The target is the two-component-system connector protein YcgZ from Erwiniaceae.

Target sequence (residues cited without a prefix): MRNNTAGNPEAVNSSVTRLIMTSTPTQQETLGEIVVEILSAGKTLNRKSLCMSLLARADRASSAEVEQHYQKLIGLLLR

Starting antibody Fv (heavy chain H: and light chain L:, each numbered sequentially): VH: EVQLVQSGAEVKKPGSSVKVSCKASGYTFTDYYMHWVRQAPGQGLEWIGYIRIRDGRTKYAQKFQGRVTLTSDKSTSTAYMELSSLRSEDTAVYYCARQESLEHGMDVWGQGTTVTVSS VL: DIQMTQSPSSLSASVGDRVTITCRASEHILFLLSWYQQKPGKVPKLLIYNADNLEEGVPSRFSGSGSGTDFTLTISSLQPEDVATYYCQHGALFSITFGQGTRLEIK

Modelled complex:
């Protein structure tokens, strides 16, 4: 049974909560987290260090959806 | 001391199936991916697929999609590859190979299992 | 799928020579490229991962370089035990492809 809470007034509040608490983050959120991690660790920020961080996160991904999120971000590094 | 030990050679008829085992020892089995790669006589290496041991997630090369099934048994630290609808072109040595993470290569390989499909 | 094309398909060289084998990807793959050695009658052995990282226990005469689409495996001074077929391999989250191999022999 699909959750139909998205797309109606009650679902708007629930969708915001889901995005904050449970949903796949945006590409901007993930890249921002990775940049902060790399810089905070004193590492060089470049396409390689970004890719390595994305691969490590994909290793730990618990679902195909989360894995695909990281795959798409690696794809952006190819552009 | 890290080892991958594969089951013995198989001779099969076209249309049948084969199931090759790969028993791991000397490391934490569930921390790794297990890949399967084959090599036809006089030919190069061909990737078949992998299984992520901790949760059973699989990926298959498109060429093998629908004919291959990768499984594992955590209690025996053993991975399995089953290939169905065998053809003479499936005659090859089949290897298992572990990978710790997507950031690393396939660092330990099994000894290989020869599968011969007589036409 | 991404195709990996190795050059040359085979070569002969003398002990002490500098040997270079190339691998070209059909699409940009960043640095996500590994090199394997397979000696006659043996299983493949990982030499290099992520284009230029030498695997533990591999002699320092082996090195890798490149990114994007063009990658190189170099043996700085060829030894008799380096007779093998060498394979490049692209691998990422869900797709893995080997090159066709480069057979290396001693003259």
């Amino acid at each position: 049974m699909r959750n139909n809470t998205a797309g109606n007034p009650e679902a708007v509040n629930s969708s915001v909560t889901r995005l904050i608490m449970t949903s796949t983050p945006t590409q901007q959120e993930t890249l921002g987290e990775i940049v902060v991690e790399i810089l905070s660790a004193g590492k060089t920020l470049n396409r390689k260090s970004l890719c390595m961080s994305l691969l490590a996160r994909a290793d730990r991904a618990s679902s195909a959806e989360v894995e695909q999120h990281y795959q798409k971000l690696i794809g952006l590094l190819l552009r | 001391e890290v080892q991958l030990v594969q089951s013995g050679a198989e001779v099969k008829k076209p249309g049948s199936s084969v199931k090759v085992s790969c028993k791991a020892s000397g490391y934490t089995f569930t921390d790794y991916y297990m890949h399967w790669v084959r090599q036809a006589p006089g030919q190069g290496l061909e990737w078949i697929g992998y299984i992520r041991i901790r949760d059973g997630r699989t990926k298959y090369a498109q060429k093998f999609q629908g004919r291959v099934t990768l499984t594992s048994d955590k209690s025996t630290s053993t991975a399995y590859m089953e290939l169905s609808s065998l053809r003479s072109e499936d005659t090859a040595v089949y290897y298992c190979a572990r990978q710790e993470s997507l950031e690393h290569g396939m660092d330990v390989w099994g000894q290989g299992t020869t599968v011969t499909v007589s036409s | 799928d991404i195709q990996m094309t190795q050059s040359p398909s085979s070569l002969s060289a003398s002990v002490g020579d500098r040997v270079t084998i190339t691998c070209r990807a059909s699409e940009h793959i960043l640095f996500l490229l590994s090199w394997y050695q397979q000696k006659p009658g043996k299983v493949p052995k990982l030499l290099i991962y992520n284009a230029d990282n030498l695997e533990e226990g591999v002699p320092s005469r082996f090195s890798g370089s490149g990114s994007g689409t063009d990658f190189t495996l170099t043996i700085s001074s060829l030894q008799p035990e380096d007779v093998a077929t060498y394979y490049c391999q692209h691998g990422a989250l869900f797709s893995i492809t080997f090159g066709q191999g480069t057979r290396l022999e001693i003259k």

All structures and binding effects described here were predicted by computation, and none was measured.

## Trial 1: CDR-H3

For H:S101→H/H:L102→Y, predicted binding was flat, and the starting design remained the baseline. H:L102 had packed against the target's L55, A58 and D59, with a hydrogen bond from its backbone to D59. Tyrosine lay against L55, A56 and D59 and bonded to the A56 backbone instead, while H:R54 gained a salt bridge to D59. H:H101 found no lasting partner. The gains and losses may have balanced.

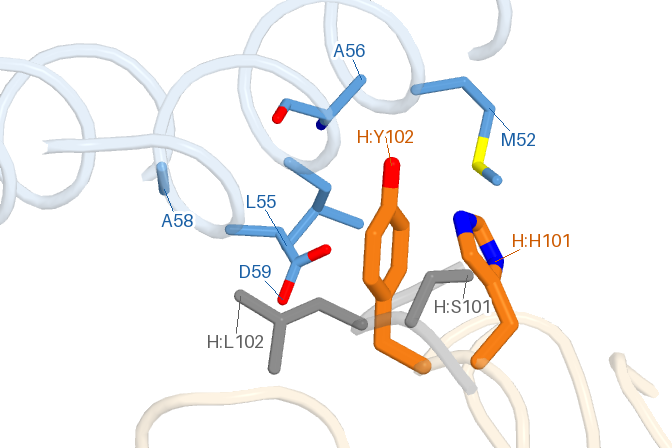
H:L102→Y and H:S101→H near L55, A56 and D59, with old side chains gray, new ones orange and target residues blue. These views use one predicted model apiece and draw its polar contacts as dashes; some don't hold up in repeat predictions, and the text doesn't count them.

## Trial 2: CDR-H2 and CDR-L1

In the H:R52→M/L:H28→Q/L:F31→S/L:L32→Y variant, modelled recognition of the target was intact, and the baseline stayed. Methionine could not make arginine's hydrogen bonds to the D59 and A61 backbones, and serine gave up the packing of L:F31 against K48, C51 and M52. The binder shifted, however: L:Y32 met L55, L:Q28 met L78, and H:Y50 and H:R57 formed new hydrogen bonds, which may have compensated.

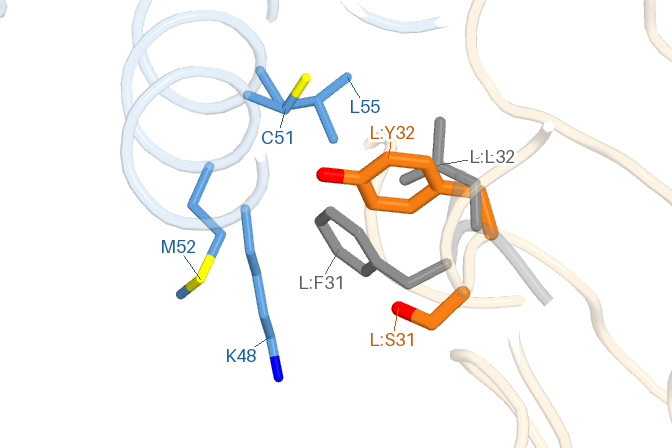
L:L32→Y and L:F31→S beside K48, C51, M52 and L55.

## Trial 3: H:R54 and H:H104

With H:R54→G/H:H104→T in place, the binder was predicted to match the baseline, which was retained. Glycine removed a hydrogen bond to the D59 backbone, while H:R57 gained one to the A61 backbone. Neither residue at H:104 held a steady contact, so both original side chains looked dispensable.

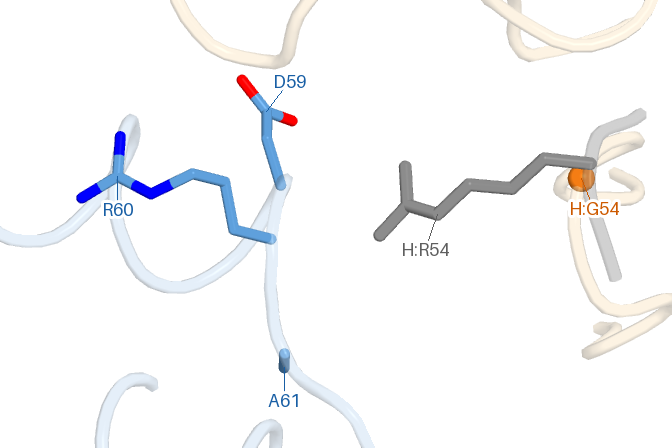
H:R54→G beside D59, R60 and A61.

## Trial 4: H:R52

The H:R52→K variant was computed to be a better binder than the baseline and took its place. In CDR-H2, arginine had bonded to the backbones of D59 and A61, where a target helix runs into a loop. Lysine bonded to those of A58 and D59. Nearby, H:R57 picked up the A61 backbone and H:R54 released that of D59. Lysine's compact charged tip may better suit the carbonyls exposed at this helix end.

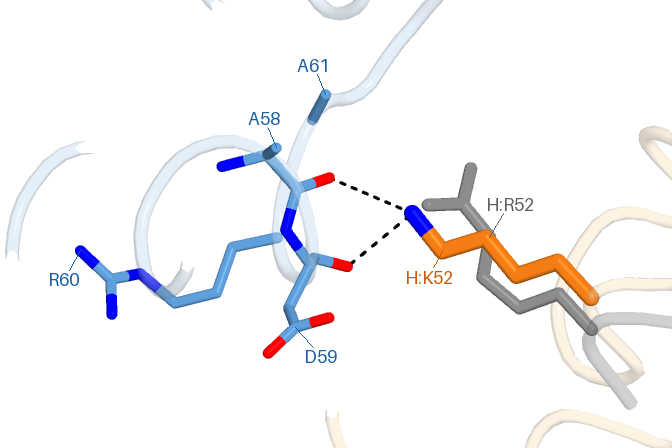
H:R52→K beside A58, D59, R60 and A61.

## Trial 5: Three aromatics and H:L102

Versus the new baseline, H:Y33→L/H:Y50→F/H:L102→I/L:F94→Y was predicted to be much the weaker binder and was dropped. H:Y33 and H:L102 had both hydrogen-bonded to D59, and L:F94 had rested against Q71, I74, G75 and L78. Leucine at H:33 lacks the hydroxyl for that bond, but the variant could not be placed reliably on the target, leaving the cause open.

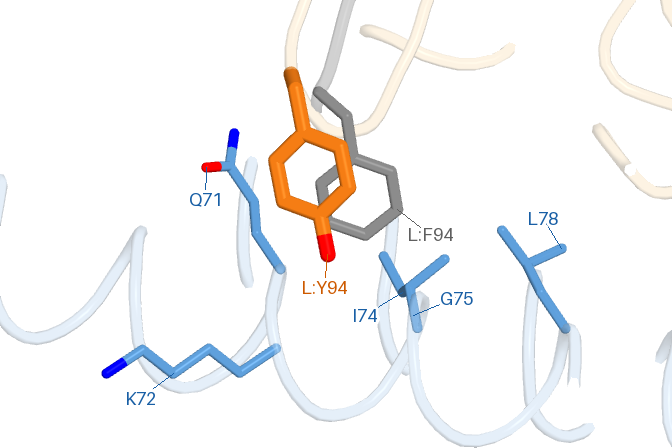
L:F94→Y with Q71, I74, G75 and L78.

## Trial 6: CDR-H2 and both third loops

For H:R57→K/H:K59→L/H:L102→Q/L:L93→I, predicted binding was sharply down. H:K57 kept the salt bridge to E67 but lost arginine's contacts with A61, S63 and A64. H:Q102 retained only L55, L:I93 no longer packed against Q71 and I74, and H:L59 made no stable contact. The grip seemed to loosen in several places at once, and nothing was kept.

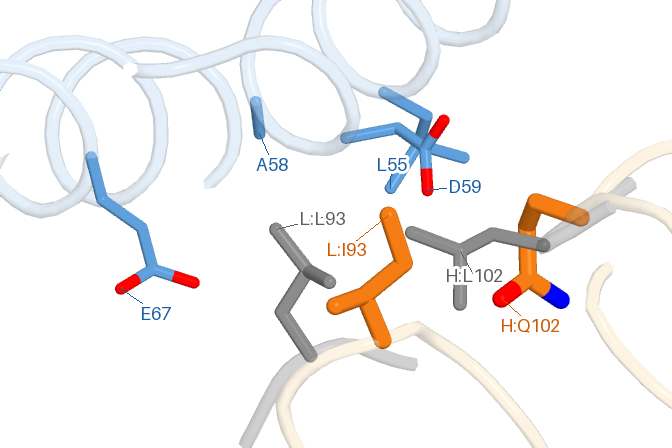
L:L93→I and H:L102→Q near L55, A58, D59 and E67, with the old binder laid onto the new pose.

## Trial 7: Two positions on each chain

In the H:R57→K/H:S101→E/L:F31→Y/L:F94→Y variant, modelled recognition was far poorer, and the baseline held. No dependable structure of the complex emerged. Glutamate at H:101 would have put a negative charge near D59, and both tyrosines would have added hydroxyls where phenylalanines packed against the target, but these explanations remained conjecture.

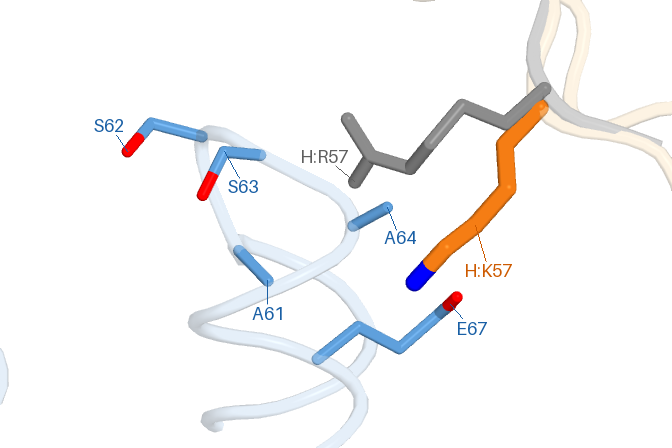
H:R57→K near A61, S63, A64 and E67, with the variant laid onto the earlier design's pose.

## Trial 8: H:Y33 and L:L32

With H:Y33→W/L:L32→F in place, the binder was predicted to underperform the baseline by a wide margin and was set aside. H:Y33 had bonded to D59, and L:L32 had leaned on C51. Larger rings might have crowded either site, although the binding arrangement was too uncertain to show it.

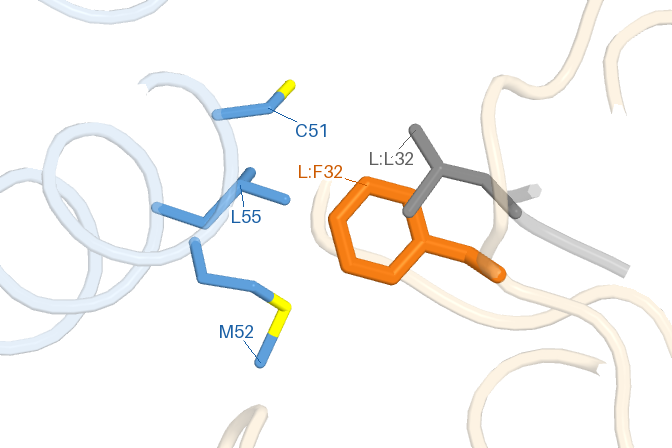
L:L32→F with C51, M52 and L55.

## Trial 9: The heavy loops and L:L30

The H:Y33→L/H:R57→G/H:E103→N/L:L30→F variant was computed to be a far worse binder than the baseline and was discarded. It removed the side chains that bonded to D59 from H:33 and to E67 from H:57. It also altered H:E103, which had lain against M52 and L55, and enlarged L:L30, which had sat among R47, C51, L77 and L78. Without a trustworthy model of the complex, the new contacts were unknown.

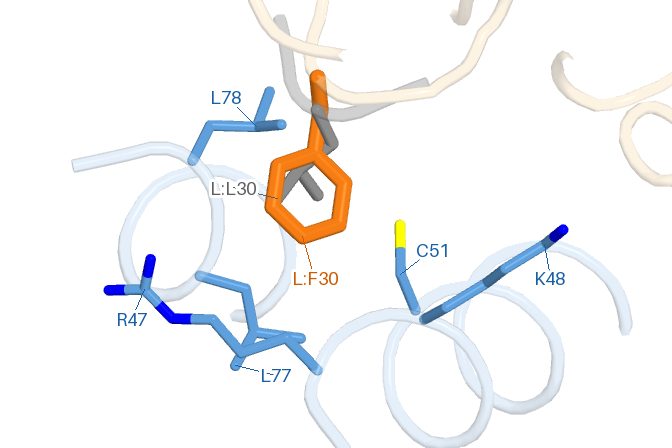
L:L30→F with R47, C51, L77 and L78.

## Trial 10: The heavy loops and L:L93

Versus the baseline, H:Y33→L/H:K59→N/H:S101→N/L:L93→K was expected to be the weaker binder and was not adopted. H:L33 lost the hydrogen bond to D59, and L:K93 left Q71 and I74 for L78, perhaps because a charged side chain suits the surface around I74 poorly. H:N59 had no steady partner. New packing of H:N101 against D59 and of L:F94 against A58 apparently did not make up the difference.

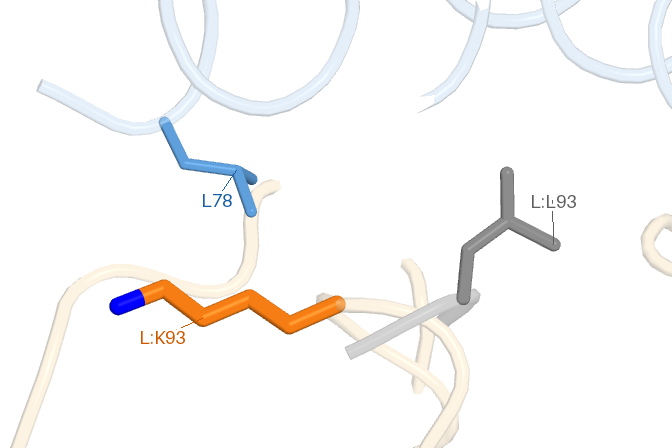
L:L93→K beside L78, with the old binder laid onto the new pose.

## Trial 11: The light loops

For L:I29→V/L:L30→N/L:D52→Y/L:L93→F, predicted binding was down, so the baseline stood. Asparagine at L:30 kept R47 but lost C51, L77 and L78, a nonpolar patch better matched to leucine. That loss may have outweighed the wider reach of L:F93, which added A58 and E67 to Q71 and I74. Positions L:29 and L:52 at most grazed the target, before or after.

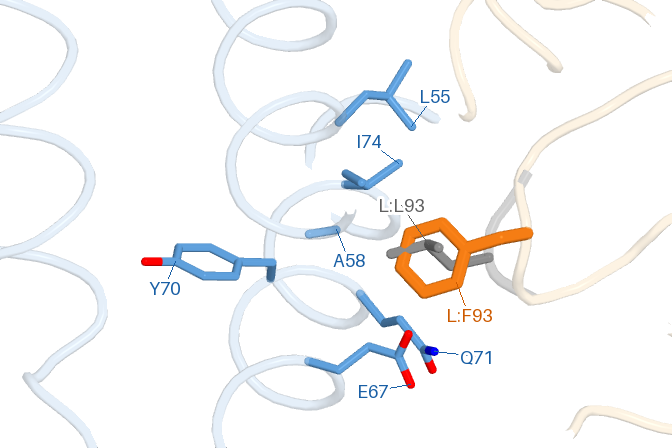
L:L93→F among A58, E67, Q71 and I74.

## Trial 12: Four hydrophobic positions

In the H:L102→I/L:I29→V/L:F31→V/L:L93→K variant, computed recognition was much poorer, and no replacement was retained. H:I102 preserved leucine's contacts except A58, and L:V29 lost only a faint touch on L78. The larger changes were at L:V31, which no longer covered C51 and M52, and L:K93, which again abandoned Q71 and I74. Reduced hydrophobic packing on both target helices was a plausible cause.

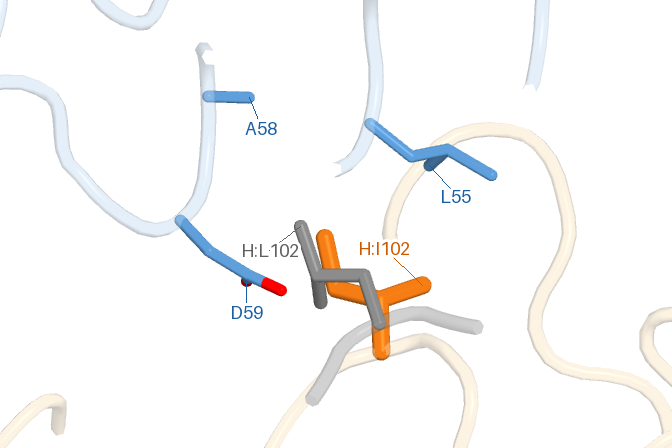
H:L102→I against L55, A58 and D59.

## Trial 13: H:R57 and H:S101

With H:R57→L/H:S101→K in place, the binder was predicted to outbind the baseline, and both replacements were carried forward alongside H:K52. Leucine kept only the contact with S63, giving up even the E67 salt bridge. Meanwhile H:K52 gained packing against D59 and H:D55 against S62, suggesting that CDR-H2 had settled closer. H:K101 only brushed D59, though its charge may have complemented that acid. The contributions of the two could not be separated.

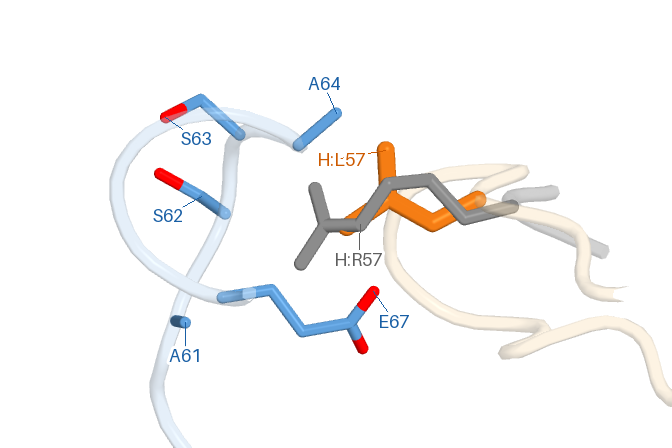
H:R57→L beside S62, S63, A64 and E67.

## Trial 14: H:L57 and L:I29

The H:L57→K/L:I29→W variant was modelled as a far worse binder than the updated baseline and was rejected. Lysine lost the packing against S63 and made only glancing contacts. H:K52 also lost its bonds to the A58 and A61 backbones, and H:D55 left S62. This loosening of CDR-H2 could explain the drop, although the bulky L:W29, now against L78, might have contributed.

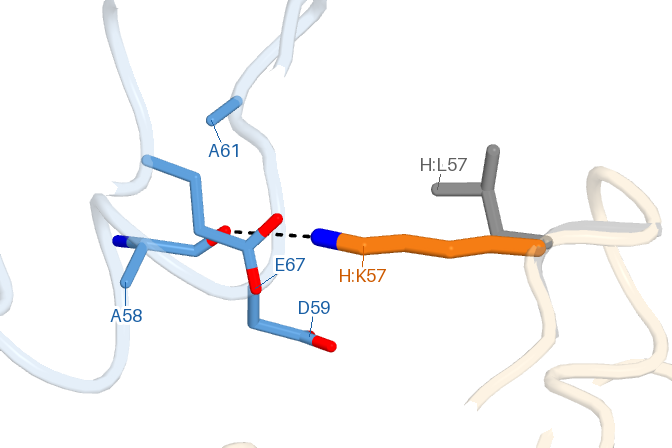
H:L57→K near A58, D59, A61 and E67, with the old binder laid onto the new pose.

## Trial 15: H:L57 and H:K101

Versus the baseline, H:L57→Y/H:K101→M was predicted to be the weaker binder by far and was not kept. Tyrosine lay against A64 and E67 instead of S63, and H:K52 stopped packing against D59. Methionine skimmed D59 as lysine had, but without a positive charge. Either the ring's bulk or the missing charge could have mattered, and the modest contact changes did not fully explain so large a drop.

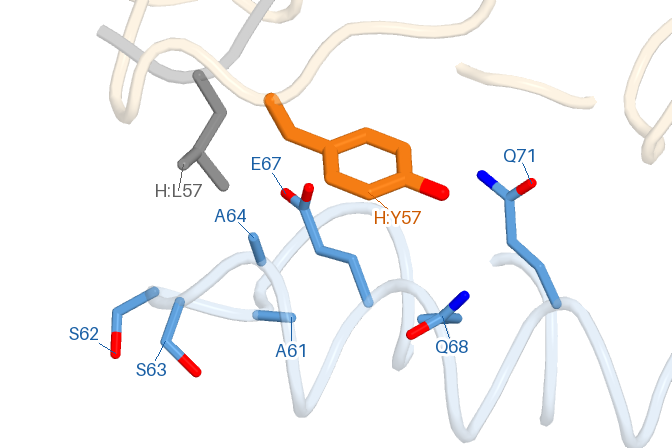
H:L57→Y beside S63, A64 and E67.

## Trial 16: CDR-H3 and CDR-L3

For H:L102→R/H:E103→L/L:G91→S/L:A92→V, predicted binding was up, and the variant became the baseline. H:R102 kept the packing against L55 and D59 and the backbone hydrogen bond, and added salt bridges to D59 and E67. H:L103 covered M52 and L55, where glutamate had reached only M52. L:V92 gained L78 and L:L32 gained L55, while L:S91 made no lasting contact. Better charge matching and broader nonpolar contact probably helped, but no replacement was tested alone.

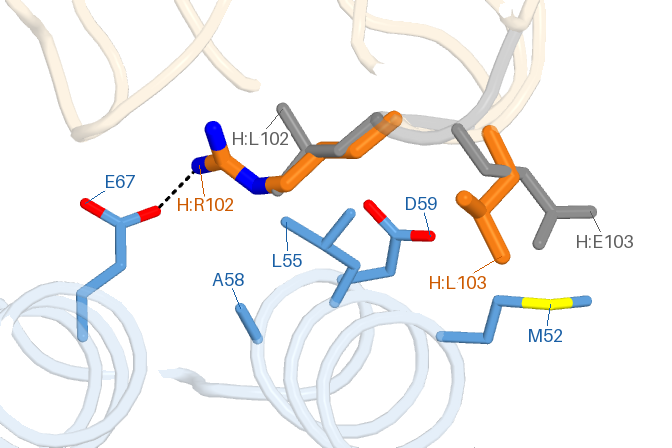
H:L102→R and H:E103→L with M52, L55, D59 and E67.

## The final design

The trial 16 variant was the best overall, with a confidently modelled interface and far better predicted binding than the start. It carried H:R52→K/H:R57→L/H:S101→K/H:L102→R/H:E103→L/L:G91→S/L:A92→V.

Final sequence: VH: EVQLVQSGAEVKKPGSSVKVSCKASGYTFTDYYMHWVRQAPGQGLEWIGYIKIRDGLTKYAQKFQGRVTLTSDKSTSTAYMELSSLRSEDTAVYYCARQEKRLHGMDVWGQGTTVTVSS VL: DIQMTQSPSSLSASVGDRVTITCRASEHILFLLSWYQQKPGKVPKLLIYNADNLEEGVPSRFSGSGSGTDFTLTISSLQPEDVATYYCQHSVLFSITFGQGTRLEIK

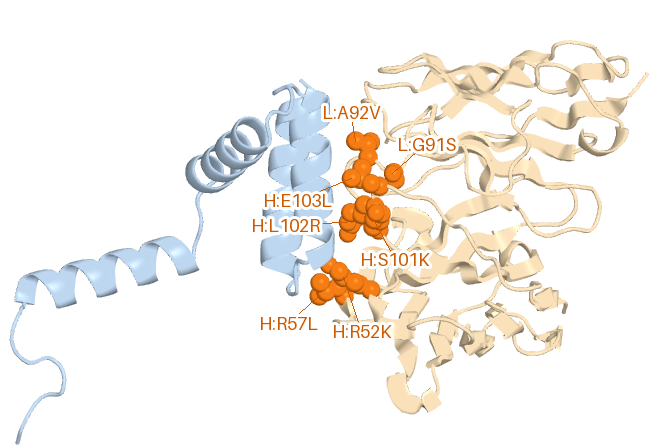
The whole final complex, with the target pale blue, the binder pale orange and side chains that differ from the start as orange spheres.

## What the target wants

Around the acidic D59 and E67, the predictions favored hydrogen-bond donors and well-placed positive charge: tyrosine at H:33, lysine at H:52, arginine at H:102 and possibly lysine at H:101. Only H:K52 was supported by a single replacement. At H:57, against S62 and S63, they favored leucine.

Over C51, M52, L55, I74 and L78, they favored hydrophobic side chains: leucine at H:103, L:30, L:32 and L:93, phenylalanine at L:31 and L:94, and valine at L:92.

Predicted binding fell in every variant that replaced H:Y33, L:L30, L:L93 or L:F94, or put lysine, glycine or tyrosine at H:57. Those replacements always came with others, so none was individually shown to be harmful, but they are the first to avoid.